Fitting a minibinder to a nucleotidyltransferase domain

How does a small protein cover exposed leucines while accommodating the charged side chains around them? That is the problem posed by this helix-and-strand surface of a polymerase beta nucleotidyltransferase domain-containing protein from Campylobacterota. All structures and binding effects here are computed predictions, with no experiments behind them.

Target sequence: MRLQRSEIDIIKSTLHEIIDDAKIFLFGSRTDDTKKGGDIDLFVQTRKSITLKDELKILSRMELRGIGRKIDLIIQTPQTPPQKLFETILKEGILL

Starting 90-residue binder: MSERELAEFLDRHGDALVDLVEKHVGPAEIRKRAQVKAQAGPEVNSLVDKLRFMLDVFRYVDENPPGALKKEIEKNPDAKAAYEAIKRLQ

Predicted complex (target, then binder):
Amino acid sequence: MRLQRSEIDIIKSTLHEIIDDAKIFLFGSRTDDTKKGGDIDLFVQTRKSITLKDELKILSRMELRGIGRKIDLIIQTPQTPPQKLFETILKEGILL
Amino acid sequence: MSERELAEFLDRHGDALVDLVEKHVGPAEIRKRAQVKAQAGPEVNSLVDKLRFMLDVFRYVDENPPGALKKEIEKNPDAKAAYEAIKRLQ
Repeated sequence: MRLQRSEIDIIKSTLHEIIDDAKIFLFGSRTDDTKKGGDIDLFVQTRKSITLKDELKILSRMELRGIGRKIDLIIQTPQTPPQKLFETILKEGILL
Repeated sequence: MSERELAEFLDRHGDALVDLVEKHVGPAEIRKRAQVKAQAGPEVNSLVDKLRFMLDVFRYVDENPPGALKKEIEKNPDAKAAYEAIKRLQ
């Protein structure tokens, strides 16, 4: 896994503060294990309705709590239209 | 402006920014605009990209019609503080 343990802990705790049922997947269009310091691509599944306020709080708190890498966050709710990308993430992503 | 400075801004003013925009545009229209941006590329999902999107929508609301936010910022000190902080970002 390319994430530090401290980064995983921050990601999980921050997301669960706002989305308590979050299933959190790490994914990336470039899964090259030889690269370090790249973006963190997160896919979150939840049954909750998620507001724009929730999304901005998640991202700002992660930054303030010490995630120094850019985070791309995709959230799937029951209202999210299906996308082919989600199938790929669920097959190839890493559940945190 | 650094990502940390943007995060500090959003921690302080993010709720008021979203409230200002959503009161005047509506959450459904915001979602439609966000869907168009998401289809343009995956880079729209970061903190900077989401903030830039929100500031673009804010600018639209503030200009159509000019003065549209006046009543809200006059009666709500948190809305006024957010409005002034956003103007300093521009």

Each variant is compared with the working design, the best so far, and its replacements carry forward only where stated. Residues belong to the binder unless labelled as the target's.

Q: What does Asp19→Glu do in helix 1?

A: It is predicted to weaken binding greatly. Asp19 forms a salt bridge with target Lys53, whereas the variant cannot be placed reliably. Glutamate keeps the charge, so its extra length may be the problem.

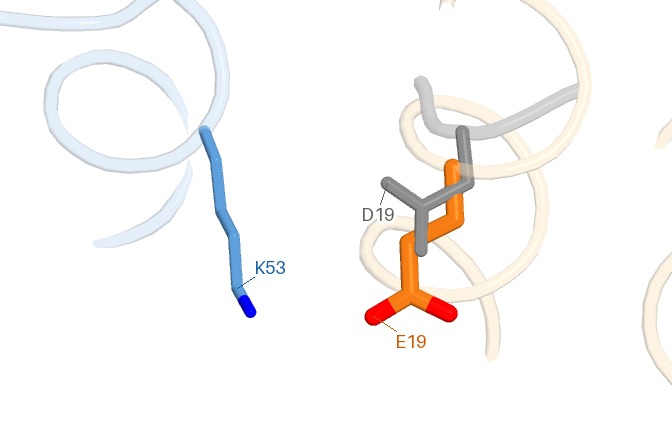
Asp19→Glu beside target Lys53, with the old side chain gray, the new one orange and target residues blue. Each close-up shows one of several predicted models, with close polar atoms joined by dashes; the text counts only contacts that most of the models share.

Q: How does Val18→Tyr + Leu47→Ser, in helices 1 and 3, fare?

A: Computed binding drops sharply, and no dependable pose emerges. Val18 lies against target Leu52 and Lys53, and Leu47 against target Leu59. Tyrosine may crowd the first spot, serine may uncover the second, or both.

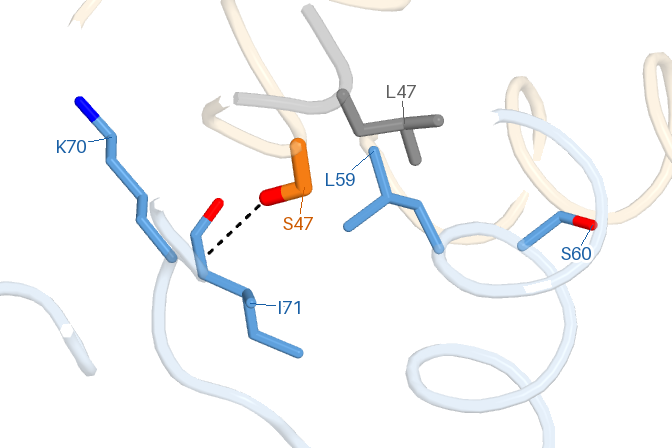
Leu47→Ser with target Leu59, Ser60, Lys70 and Ile71.

Q: What about Val44→Gly + Met54→Leu, in a loop and helix 3?

A: The pair is predicted to be advantageous and joins the working design. Position 44 has no lasting target contact either way. Methionine rests on target Leu52, while leucine only grazes target Leu52 and Leu56, so the contacts leave the gain unexplained.

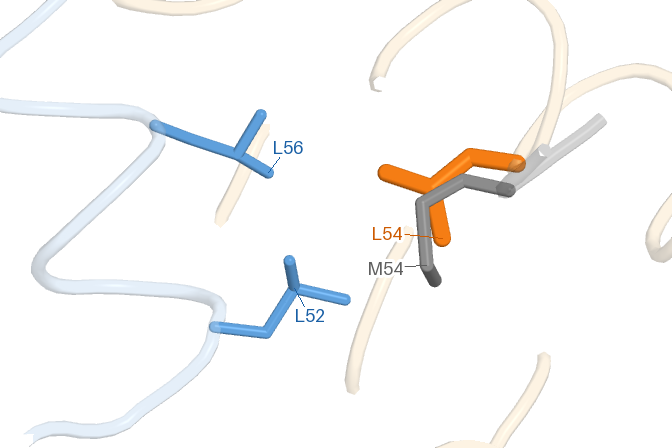
Met54→Leu with target Leu52 and Leu56.

Q: What follows from Glu3→Asp + Arg4→His + Lys50→Pro, in helices 1 and 3?

A: Computed binding goes down. Asp3 skims target Glu63 and His4 still meets target Leu64, but Pro50 loses lysine's salt bridge to target Glu55 and its contact with target Leu56. The binder shifts, and Asn45 and Ser46 lose their contacts. Helix-disrupting proline is the likeliest cause, though it is not tested alone.

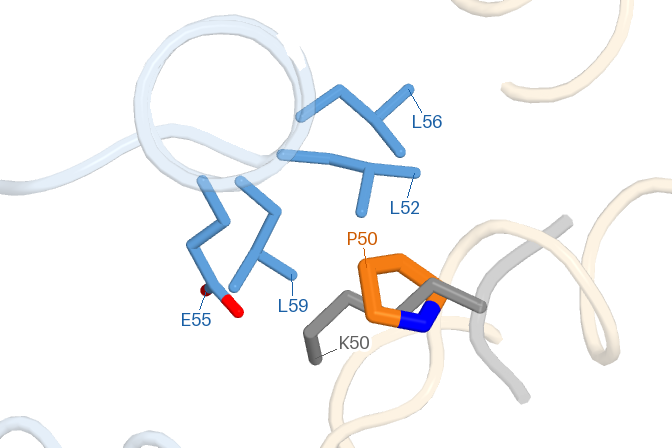
Lys50→Pro with target Leu52, Glu55, Leu56 and Leu59.

Q: How does Asp11→Asn + Arg31→Lys, in helices 1 and 2, compare?

A: It is predicted to be tolerated, with no real gain. Position 11 still touches target Leu64, and position 31 has no steady partner before or after. The charge at 11 appears dispensable here.

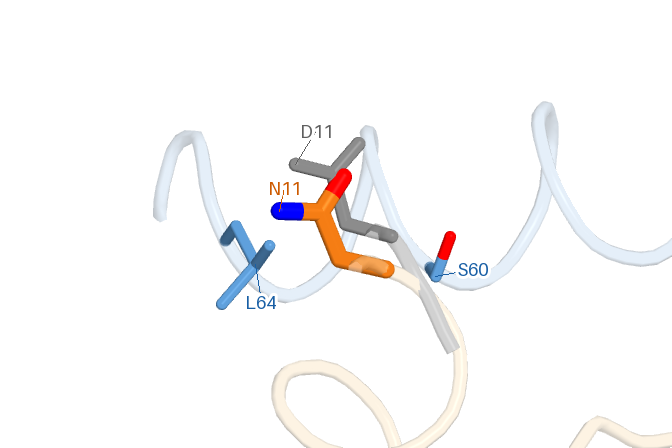
Asp11→Asn with target Ser60 and Leu64.

Q: What happens with Glu3→Leu + Arg4→Gln + Leu47→Asn, in helices 1 and 3?

A: The set is predicted to be very damaging, leaving the binder's placement uncertain. Leu3 removes a like charge near target Glu63, but the other replacements alter side chains covering target Leu64, Leu59 and Ser60. Putting a polar group at 47 again is a plausible cause.

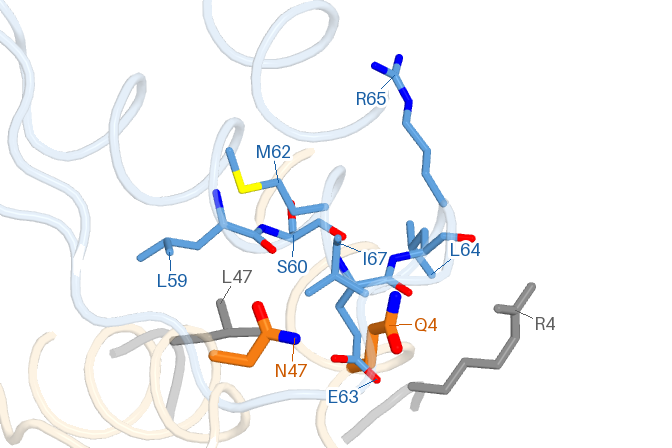
Leu47→Asn and Arg4→Gln, overlaid on the earlier pose, with target residues including Leu59, Ser60, Glu63 and Leu64.

Q: And Ser46→Thr + Lys50→Pro, in the loop and helix 3?

A: Computed binding falls steeply. Position 46 leaves target Lys70, the salt bridge to target Glu55 disappears, and the shifted binder loses Asn45's backbone hydrogen bond to target Leu73. Both Pro50 variants displace this loop, which suggests that Lys50 helps position it.

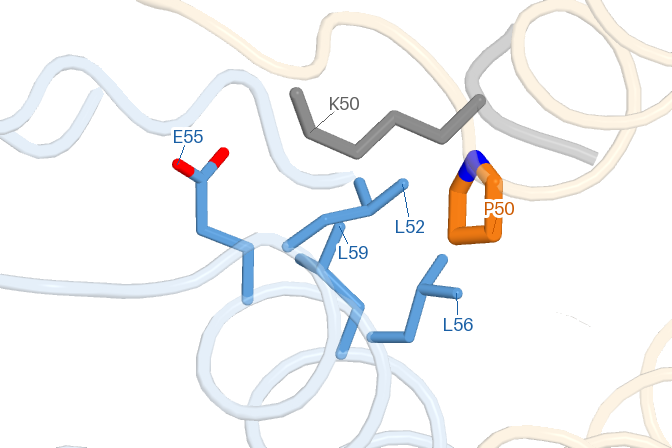
Lys50→Pro among target Leu52, Glu55, Leu56 and Leu59.

Q: What does Arg4→Trp + Asn45→Lys do in helix 1 and the loop?

A: Computed binding is essentially unchanged. Tryptophan keeps the contact with target Leu64. Lys45 stays on target Asp72 and trades the backbone bond to target Leu73 for contact with target Ile74, so gains and losses may cancel.

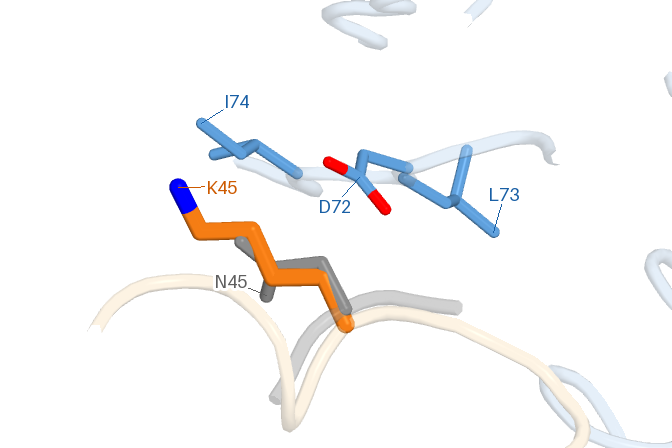
Asn45→Lys with target Asp72, Leu73 and Ile74.

Q: How does Glu3→Asp + Leu47→Ala, in helices 1 and 3, turn out?

A: It is predicted to weaken binding. Asp3 hardly reaches target Glu63, and Ala47 keeps target Leu59 but loses target Ser60. Alanine may preserve some of the nonpolar cover that serine and asparagine lack, although all three come with other replacements.

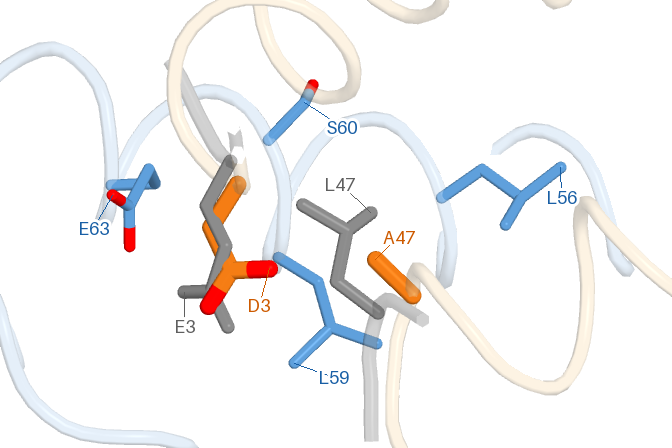
Leu47→Ala and Glu3→Asp with target Leu56, Leu59, Ser60 and Glu63.

Q: What about Asp11→Glu + Asp15→Ser + Gln39→Glu, in helices 1 and 2?

A: Computed binding goes down. Glu11 gains a hydrogen bond to target Ser60 and a salt bridge to target Arg61, while position 39 stays unengaged. Ser15 gives up the salt bridge to target Lys57 and most contact with target Lys53, which may outweigh those gains.

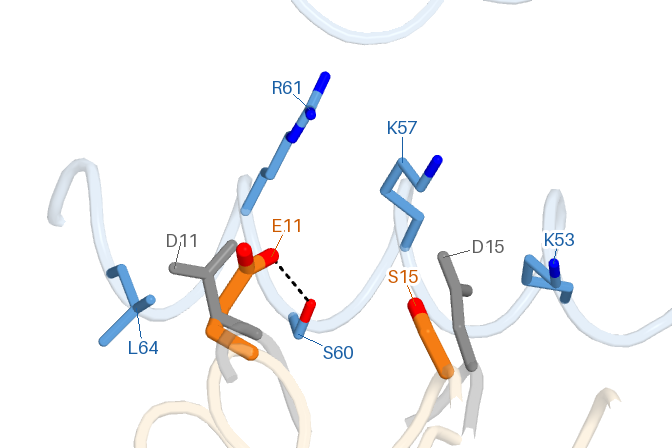
Asp11→Glu and Asp15→Ser with target Lys53, Lys57, Ser60, Arg61 and Leu64.

Q: What follows from Asp11→Glu + Asp49→Gly, in helices 1 and 3?

A: The pair is predicted to strengthen binding and is carried forward. The longer Glu11 again reaches target Ser60 and Arg61, now with Asp15 intact. Gly49 removes a negative charge near target Asp72. Added attraction, reduced repulsion or both could account for the gain.

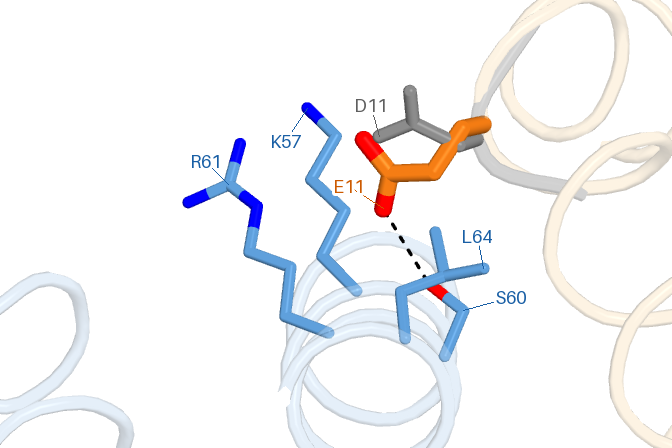
Asp11→Glu with target Lys57, Ser60, Arg61 and Leu64.

Q: How does Val18→Ala fare in helix 1?

A: Computed binding goes up, and Ala18 enters the working design. It still touches target Lys53, while Ile30 now meets target Leu52 and Arg31 hydrogen-bonds to the backbone of target Ile50. The smaller side chain seems to let helix 2 settle in, even though Glu11 loses its salt bridge.

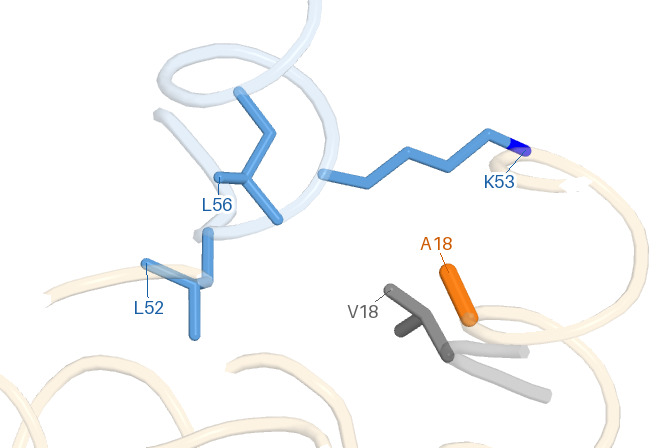
Val18→Ala with target Leu52, Lys53 and Leu56.

Q: What does Ser46→Phe do in the loop?

A: It is predicted to be severely damaging. Serine only brushes the surface, whereas phenylalanine presses on target Asp39, Lys70, Ile71 and Asp72, and Asn45 loses target Ile74. A bulky nonpolar ring probably suits this mostly charged patch poorly, despite making more contact.

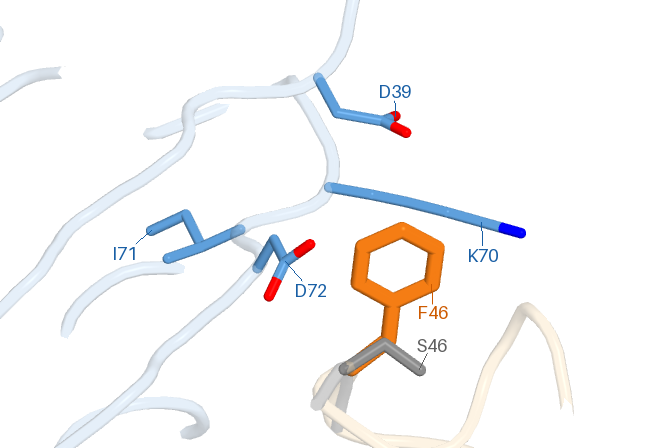
Ser46→Phe with target Asp39, Lys70, Ile71 and Asp72.

Q: And Pro66→Asn + Ile86→Val, in a later loop and helix 5?

A: Computed binding goes far down. Neither position engages the target before or after, so direct contacts offer no explanation. Elsewhere, Arg31 stops packing against target Ile50 and Thr51 as other contacts form, perhaps reflecting a change in the binder's fold.

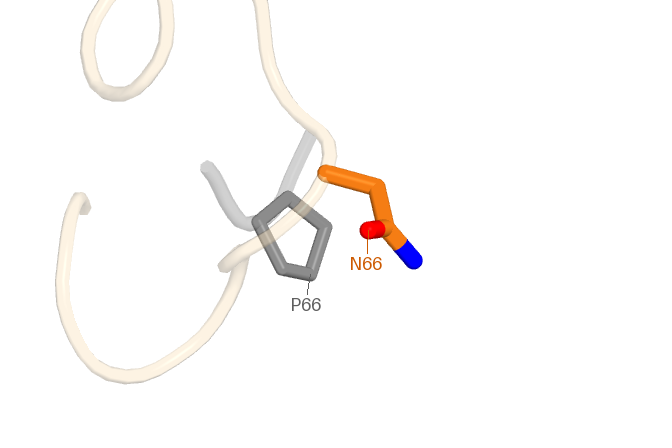
Pro66→Asn, with no target residue near enough to draw.

Q: What happens with Leu54→Ile in helix 3?

A: It is predicted to weaken binding substantially. The side chain moves from target Leu52 to target Leu56. Ala18 and Val21 pick up target Leu52, but Ile30 loses it, and Leu10 loses target Leu56 and Ser60. Branching nearer the backbone may upset this nonpolar cluster.

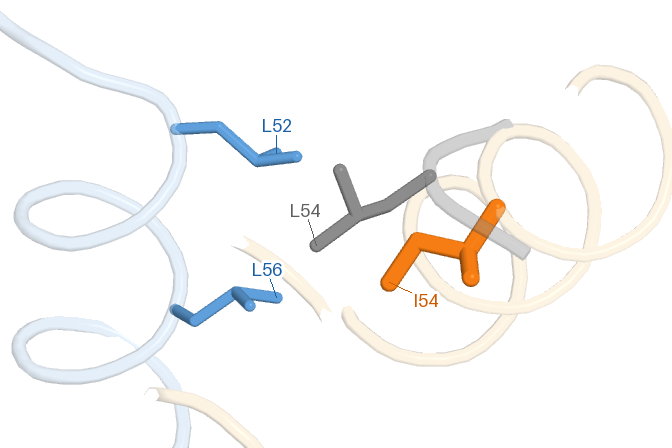
Leu54→Ile with target Leu52 and Leu56.

Q: How does Asn45→Tyr in the loop compare?

A: Computed binding decreases. Tyrosine retains target Asp72 and Ile74, keeps the backbone bond to target Leu73 and also packs against that residue. These contacts do not account for the decline.

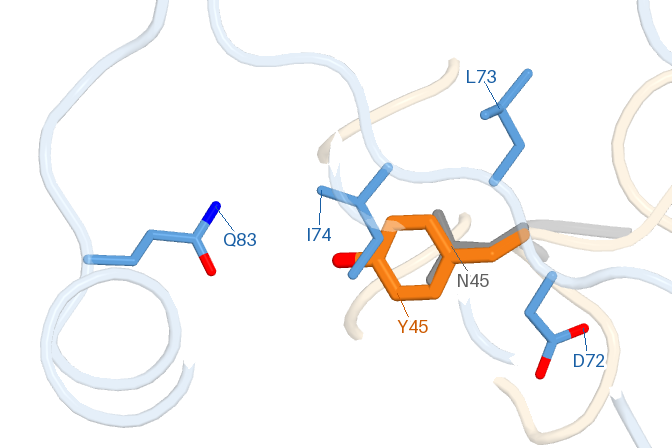
Asn45→Tyr with target Asp72, Leu73, Ile74 and Gln83.

Q: What about Gly41→Asn + Leu51→Phe + Lys75→Ser, in a loop and helices 3 and 4?

A: The set is predicted to be advantageous and is kept. Positions 41 and 75 remain without steady target contacts, and Phe51, like leucine, only grazes target Leu56. Gln39 gains target Gln83 while Ala34 loses target Leu52. The effect may be indirect, and no single replacement can be credited.

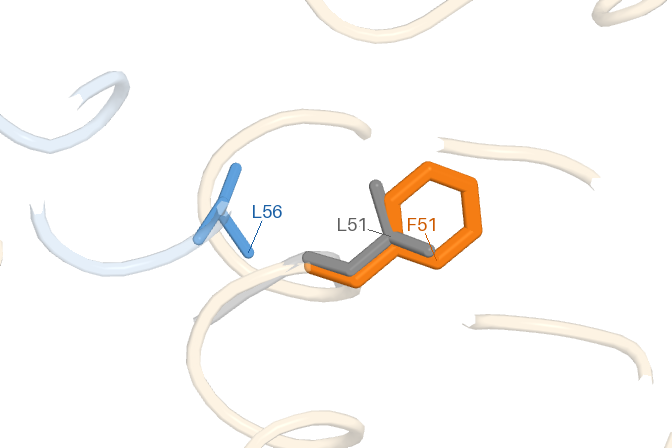
Leu51→Phe with target Leu56.

The best design overall carries Asp11→Glu + Val18→Ala + Gly41→Asn + Val44→Gly + Asp49→Gly + Leu51→Phe + Met54→Leu + Lys75→Ser. Its computed binding is far better than the starting design's, and its interface is modelled with confidence.

Final sequence: MSERELAEFLERHGDALADLVEKHVGPAEIRKRAQVKAQANPEGNSLVGKFRFLLDVFRYVDENPPGALKKEIESNPDAKAAYEAIKRLQ

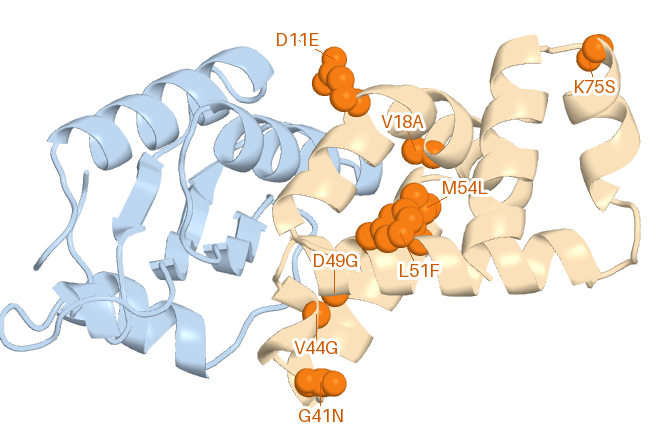
The final complex, with the target pale blue, the binder pale orange and side chains that differ from the start as orange spheres.

For this target, the predictions favor closely fitted nonpolar cover over its helix: Leu47 on target Leu59, Leu54 and Ile30 on target Leu52, and a small alanine at 18. Around that cover they favor complementary charges, with Asp15 facing target Lys57, Asp19 facing target Lys53, and Lys50 and Arg31 facing target Glu55. Glutamate at 11 and an uncharged residue at 49 are favored as a pair. Along the target's strand, they prefer compact polar residues such as Ser46 and Asn45, whose backbone bonds to target Leu73, although lysine at 45 appears tolerated.

The predictions argue against aromatic rings at 45 and 46, isoleucine at 54 and a longer acid at 19. With less certainty, because these replacements come in combinations, they also disfavor proline at 50, small or polar residues at 47, removing the acid at 15, and altering Pro66 and Ile86 away from the interface.